Fitting an antibody to the surface of ComEA

The surface we are looking at is a short loop and the helices on either side of it, rich in glutamates, with tyrosine and arginine side chains alongside. It belongs to the helix-hairpin-helix repeat region of competence protein ComEA from Enterobacterales, and the binder covering it is an antibody Fv. Whenever I describe a structure or an effect on binding, it is computed, not measured.

Here is the target: MVDTKKEPPSNRISINTATAEQLAKSLNGIGMKKAEAIVSYREQYGRFTELEQLQEVSGIGSSFLERNSAKLKL

And here is the starting design: VH: EVQLQQSGVELVRAGSSVKMSCKASGYTFTKYYMNWVKQRPGQGLEWIGYNRISKGKTAYNEKFKGKTTLTVDKSSSTAYMQLRSLTSEDSAVYFCARPNRPYGPIGFAYWGQGTTLTVSS VL: DIQMTQIPSSLSASLGDRVSISCRASQDLEYGVNWYQQKPDGTIKLLIYFSDKLQSGVPSRFSGSGSGTDYSLTISNLEQEDIATYFCQQFQSGTSTFGGGTKLEIK

Structure prediction before any mutation:
Amino acid sequence: MVDTKKEPPSNRISINTATAEQLAKSLNGIGMKKAEAIVSYREQYGRFTELEQLQEVSGIGSSFLERNSAKLKL
Amino acid sequence: EVQLQQSGVELVRAGSSVKMSCKASGYTFTKYYMNWVKQRPGQGLEWIGYNRISKGKTAYNEKFKGKTTLTVDKSSSTAYMQLRSLTSEDSAVYFCARPNRPYGPIGFAYWGQGTTLTVSS
Amino acid sequence: DIQMTQIPSSLSASLGDRVSISCRASQDLEYGVNWYQQKPDGTIKLLIYFSDKLQSGVPSRFSGSGSGTDYSLTISNLEQEDIATYFCQQFQSGTSTFGGGTKLEIK
């Protein structure tokens, strides 16, 4: 069995500074369209101050946060 | 239309407790923080704390720990602030305030009308 | 812990003037400042958030700027309705602090 455990704290990706391409490449359950929606949201409304705010981005809900929270940082 | 309707004027004796309310309407109560702010007569604004209702978490300005308890009732969309061991320093107008975006704490876009508390000796 | 020093504490200006209010933080602010207007009747309104973003419904004559520890609110083309007390606010690390306020009067 191949165990590819992800190192959560040291490999976190910033939802405030990452490009849409970096987000799509690094995160589970997200393609370029959703990654672009994250970037558009922060450009329109200002930077995220809480990861939970991702739930206001189109196509992103609580299950996305559960899958990816260990990979994310502000 | 977003509204925050606060309970009425309170005149109470020193040493007692008071519990005031902030009833929210016009939005999804559980998606937003609810903040509380104190303003003594002729003075500025002082942040008391919040309920992060989406997560069931509460935070306090250190100055108000032990003085205040912040709670919510989700079924009635109402936030509450209890002040205990009242002194004249607690005489003030108290506001509830909600941030401009869901799930984030920044920018208090909506304010209640304020509850005036007078503590008599 | 973060102290917000707001200057001046009071300000008198004429209609049509351009005025600026300064807010200095005791340390760098990651999320900048918010600015509020409190009218004489006590009602409070958000003007600016994240230092320079205009809240919906606020006239464009209000603007904010700054970074690090130094921030300002500018009101251009001062109107009678701008008589108020103005407050800056920081909110980071789960806590918030307001500046001491600036009372604006129209002479």

Antibody residues carry HC for the heavy chain or LC for the light chain, and numbered residues without that label are the target's. Numbering runs sequentially along each chain.

We begin with HC N100P, in CDR-H3, where the asparagine has no lasting contact with the target. The variant ranks higher and becomes the current lead. Proline makes no lasting contact either, but HC Arg101 trades its hydrogen bonds to the backbone of Tyr45, Gly46 and Arg47 for one to Tyr41, and LC Lys53 gains one to the Glu43 backbone. Proline may work by restricting the shape of the loop.

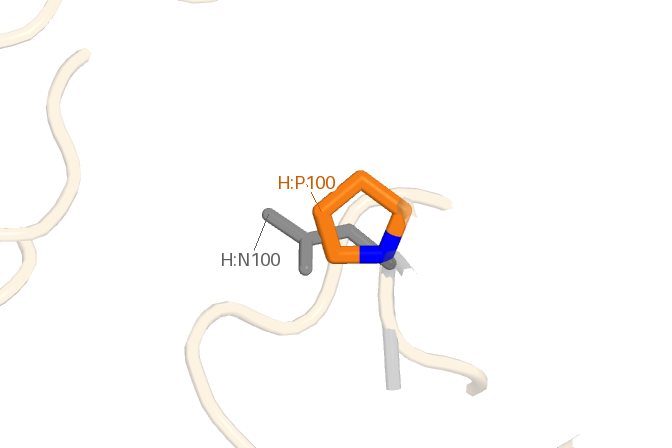
HC N100P is shown with the old side chain gray and the new one orange; target residues would be blue, but none is near enough to draw. Throughout, dashed lines are the polar contacts of just the one model drawn; the text goes by what most predictions agree on, which may be fewer bonds.

Next comes HC Y33S, in CDR-H1, replacing a tyrosine that hydrogen-bonds to Glu50. The predicted effect is strongly negative. The antibody can no longer be placed reliably on the target. Serine keeps a hydroxyl, but is probably too short to bring it to the glutamate.

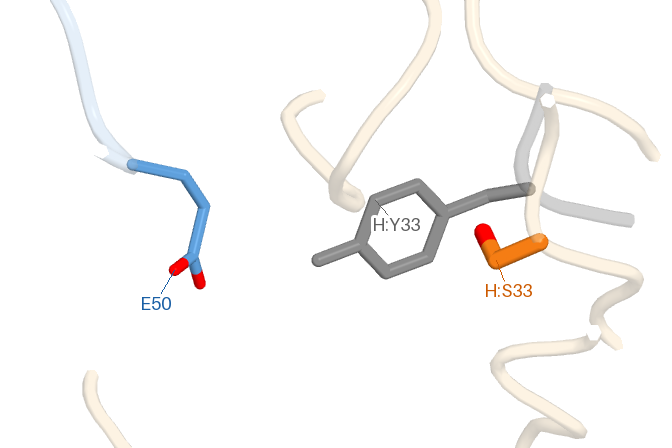
HC Y33S is shown beside the target's Glu50.

In CDR-L1, LC Y31T replaces a ring that rests against Arg47 and Thr49. This design ranks far lower, and no convincing complex emerges. A small, branched threonine presumably cannot cover the target's loop as a flat ring does.

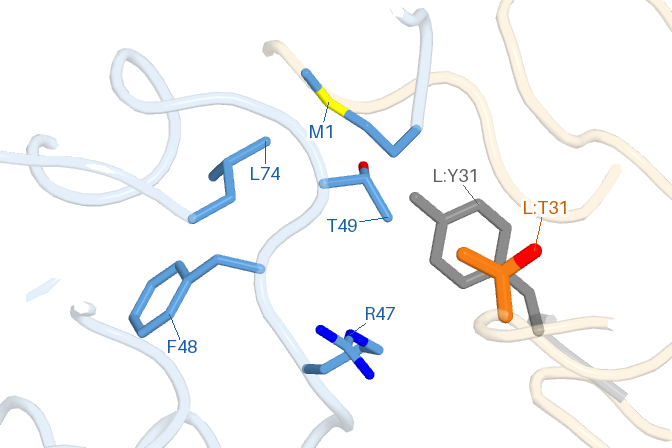
LC Y31T appears with target residues including Arg47, Phe48, Thr49 and Leu74.

Now take HC R52K + HC P105R + LC Y31F. HC Arg52, in CDR-H2, lies against Glu50 and forms salt bridges with it and Glu52. HC Pro105 only grazes Thr49 and Glu50, while LC Tyr31 covers Arg47 and Thr49. The combination is expected to be a stronger binder, and all three replacements enter the current lead.

HC Lys52 keeps both salt bridges, HC Arg105 adds one to Glu50, and HC Tyr33 now also leans on that glutamate. LC Phe31 stays on Thr49 but leaves Arg47. The extra charge pairing is a plausible explanation, though the trial cannot separate the three contributions.

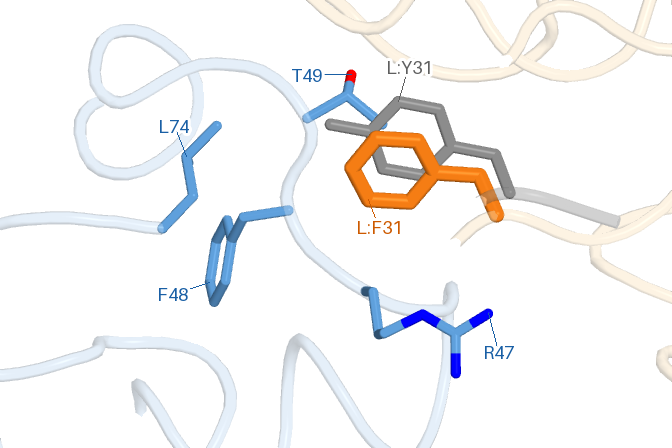
LC Y31F is drawn with the target's Arg47, Phe48, Thr49 and Leu74.

HC K55S shortens a CDR-H2 lysine that lies along Glu52. The predicted effect is probably negative, so the lysine stays. Serine makes no persistent contact, and neighbouring HC Ser54 loses its hydrogen bond to Glu52. A long, positive side chain may suit this acidic spot better.

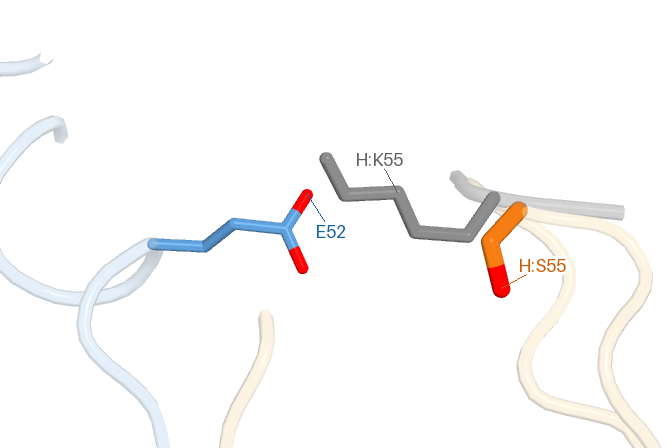
HC K55S is shown next to the target's Glu52.

With HC K52G, we remove the side chain that pairs with Glu50 and Glu52. The result is expected to be a much weaker binder. Glycine has no stable contact, and the antibody sits differently on the target. Since both arginine and lysine make those salt bridges, positive charge here likely helps fix the orientation.

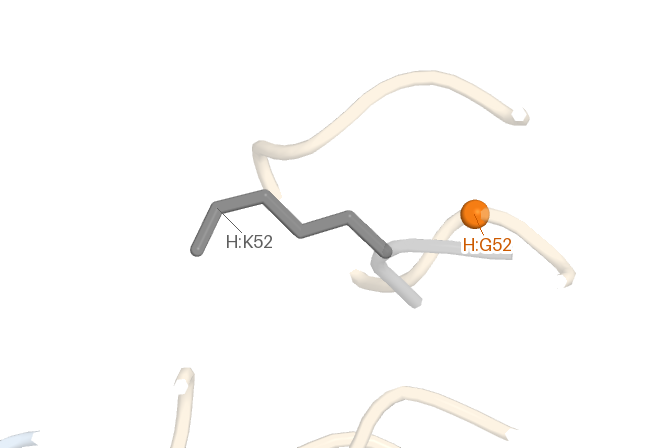
HC K52G is shown with the old binder laid onto the new pose and no target residue within drawing range.

The next trial is HC K52R + HC R101W + HC Y103R. HC Lys52 bridges the two glutamates, HC Arg101 hydrogen-bonds to Tyr41 and rests on Tyr45, and HC Tyr103 spreads over Glu52, Gln53, Gln55 and Glu56. The variant ranks far below the current lead, with no dependable binding geometry. Arginine served at HC position 52 earlier, so suspicion falls on the CDR-H3 replacements, although neither is tested alone.

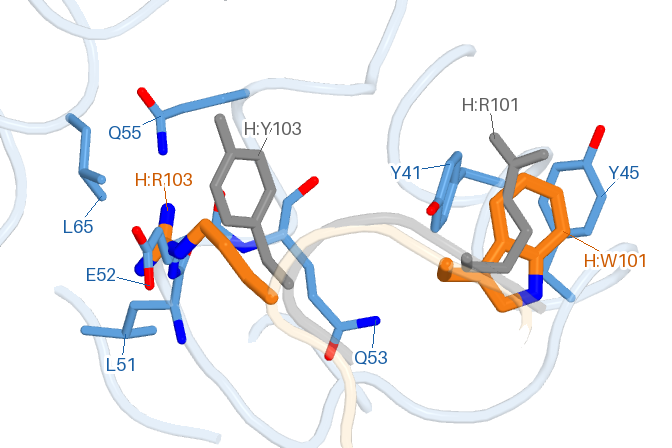
HC Y103R + HC R101W are laid onto the earlier design's pose, near target residues including Tyr41, Tyr45, Glu52, Gln53 and Gln55.

What about HC P102L, at a CDR-H3 proline that sits against Glu56? It ranks much lower, and the antibody's position becomes uncertain. Leucine is also nonpolar, but lacks the ring that constrains the backbone, which may be what this loop needs.

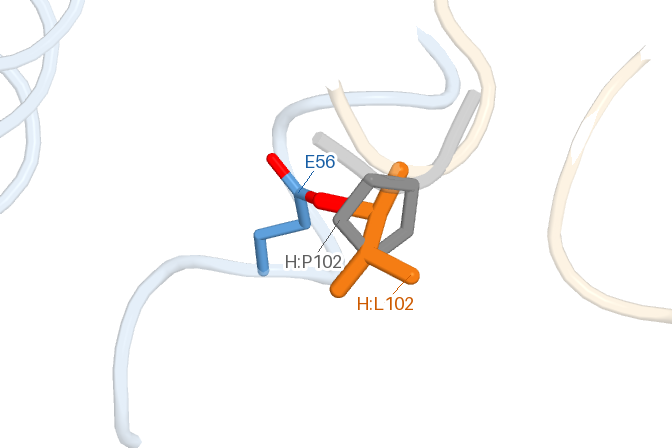
HC P102L is shown with the target's Glu56.

HC Y33V + HC R101M + HC P102K changes the tyrosine on Glu50, the arginine on Tyr41 and Tyr45, and the proline on Glu56. Here the predicted effect is large and negative, and there is no trustworthy structure to inspect. Valine and methionine cannot reproduce the old side-chain hydrogen bonds, and any attraction between lysine and Glu56 apparently fails to compensate.

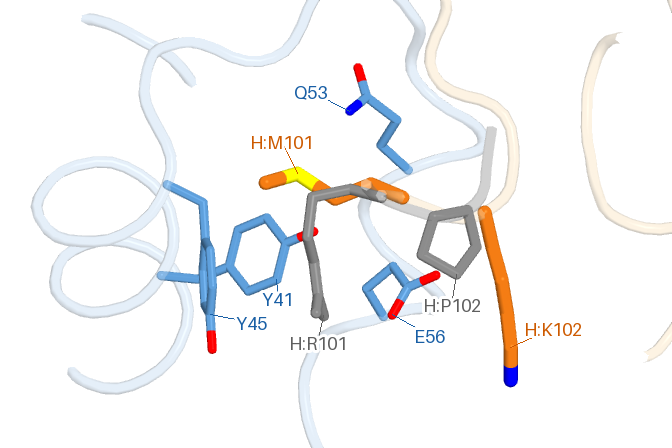
HC R101M + HC P102K appear with the target's Tyr41, Tyr45, Gln53 and Glu56.

Then we have HC P102K + HC Y103T + LC K53S. The proline and tyrosine lie on the helix spanning Glu52 to Glu56, while LC Lys53, in CDR-L2, hydrogen-bonds to the Glu43 backbone and touches Tyr45 and Gly46. This is expected to be a far weaker binder, and its placement is unresolved. Losing coverage of both helix and loop could explain that, but no single replacement can be blamed.

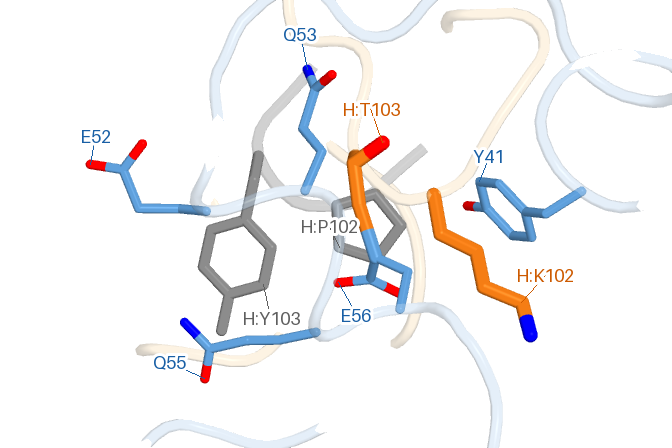
HC Y103T + HC P102K are drawn with the target's Tyr41, Glu52, Gln53, Gln55 and Glu56.

Consider HC Y103L + LC E30D + LC F31V. HC Tyr103 covers that same helix, LC Glu30 has a backbone hydrogen bond with Arg47, and LC Phe31 meets Thr49. The design ranks far lower, without a credible docked arrangement. All three side chains shrink and two aromatic rings disappear, so perhaps too little surface remains in contact.

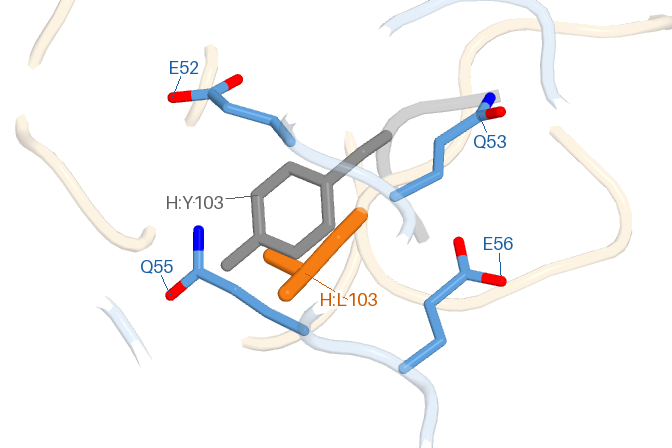
HC Y103L is shown among the target's Glu52, Gln53, Gln55 and Glu56.

HC P102V puts a residue of similar size in place of the proline against Glu56. The predicted effect is sharply negative. Valine still touches Glu56, but HC Lys31 loses its salt bridge to that residue, HC Tyr103 loses contact with it, and HC Arg101 lets go of Tyr41. Together with the leucine and lysine variants, this suggests that proline holds the surrounding side chains in position.

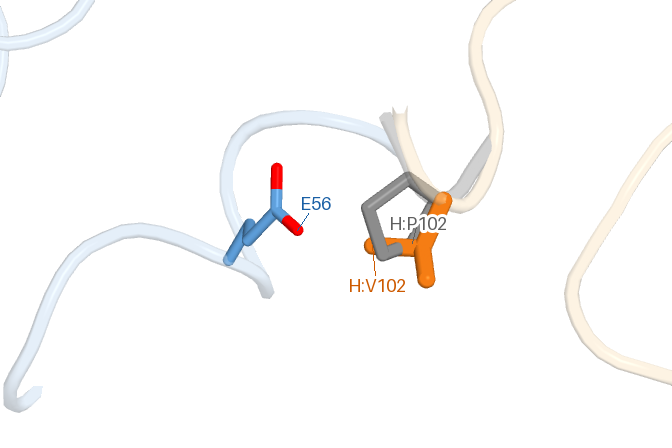
HC P102V is drawn beside the target's Glu56.

In CDR-L2, LC F50D + LC K53E replaces a phenylalanine lying over Gly46, Arg47 and Thr49, and the lysine that reaches Glu43, Tyr45 and Gly46. The pair ranks much lower, leaving no well-defined complex. Despite Arg47 nearby, two new carboxylates may be unwelcome on this acidic surface, especially where one replaces a nonpolar contact.

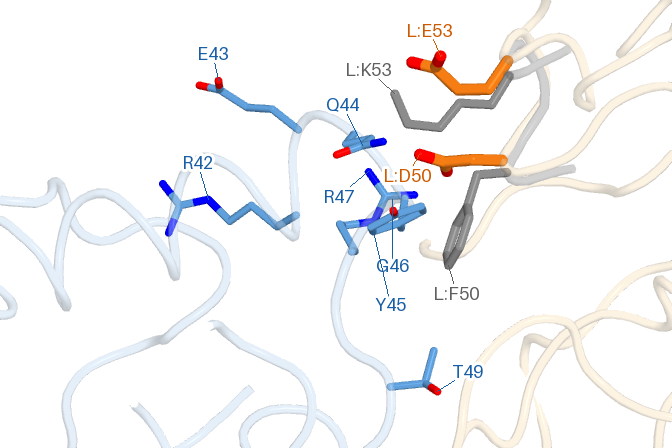
LC F50D + LC K53E are laid onto the earlier design's pose, beside the target's Arg42 through Arg47 and Thr49.

LC F50W enlarges that same ring over Gly46, Arg47 and Thr49. This variant is expected to be a weaker binder than the current lead. Tryptophan touches the same residues, so the contacts do not explain the difference; its bulk may fit less comfortably.

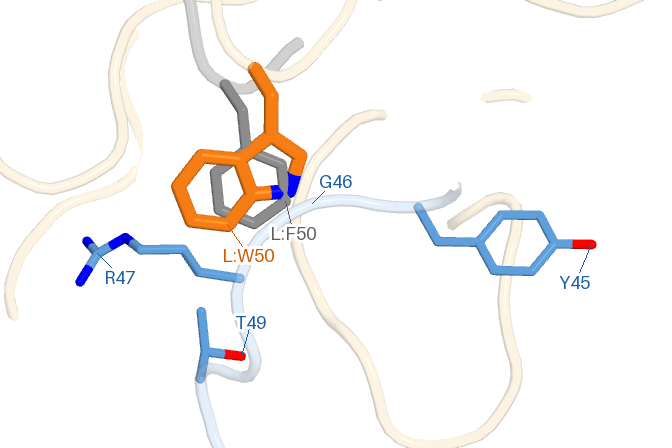
LC F50W appears with the target's Tyr45, Gly46, Arg47 and Thr49.

LC F50L + LC G94D changes the phenylalanine on that loop along with a CDR-L3 glycine that has no regular target contact. The predicted effect is positive, and both replacements are kept. Leucine touches Gly46 and Arg47 but not Thr49, and the aspartate finds no steady partner. HC Arg105 gains a hydrogen bond to the Thr49 backbone, and framework residue LC Tyr49 gains one to the Tyr45 backbone, while LC Lys53 loses contact with Gly46. The smaller leucine may let its neighbours settle closer, but the aspartate could contribute too.

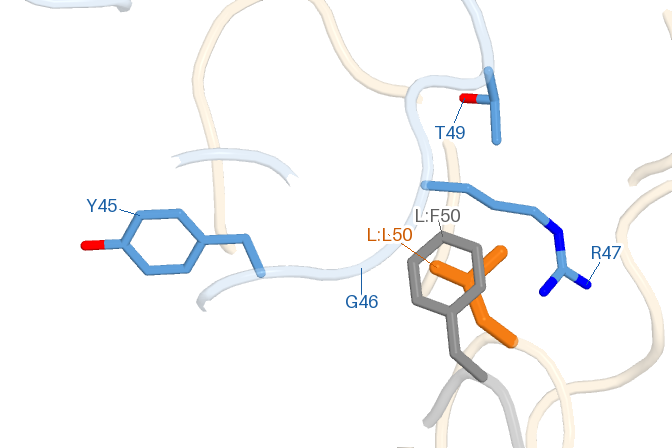
LC F50L is shown with the target's Tyr45, Gly46, Arg47 and Thr49.

The best design overall therefore carries HC R52K + HC N100P + HC P105R + LC Y31F + LC F50L + LC G94D. It ranks far higher than the start, and its interface is predicted with confidence.

Its sequence is: VH: EVQLQQSGVELVRAGSSVKMSCKASGYTFTKYYMNWVKQRPGQGLEWIGYNKISKGKTAYNEKFKGKTTLTVDKSSSTAYMQLRSLTSEDSAVYFCARPPRPYGRIGFAYWGQGTTLTVSS VL: DIQMTQIPSSLSASLGDRVSISCRASQDLEFGVNWYQQKPDGTIKLLIYLSDKLQSGVPSRFSGSGSGTDYSLTISNLEQEDIATYFCQQFQSDTSTFGGGTKLEIK

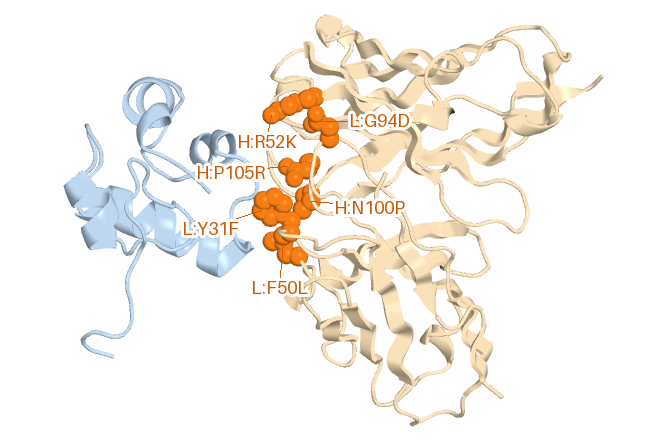
The whole final complex is shown with the target pale blue, the binder pale orange, and side chains that differ from the start as orange spheres.

So what does this target want? The predictions favor long, positive side chains facing its glutamates: HC Lys52 and HC Arg105 at Glu50, HC Lys52 and probably HC Lys55 at Glu52, and HC Lys31 at Glu56. They favor aromatic rings at HC Tyr33 and LC position 31, where phenylalanine appears sufficient. HC Tyr103 on the helix and HC Arg101 at Tyr41 and Tyr45 also look worth keeping, though they are only changed in combinations. In CDR-H3, the predictions prefer prolines at HC positions 100 and 102, apparently for loop shape, and at LC position 50 they lean toward a nonpolar residue of moderate size.

They argue against trading the contact rings for small side chains, removing the charge at HC position 52, replacing HC Pro102, or presenting extra bulk or a pair of acidic residues from CDR-L2 to the target's loop.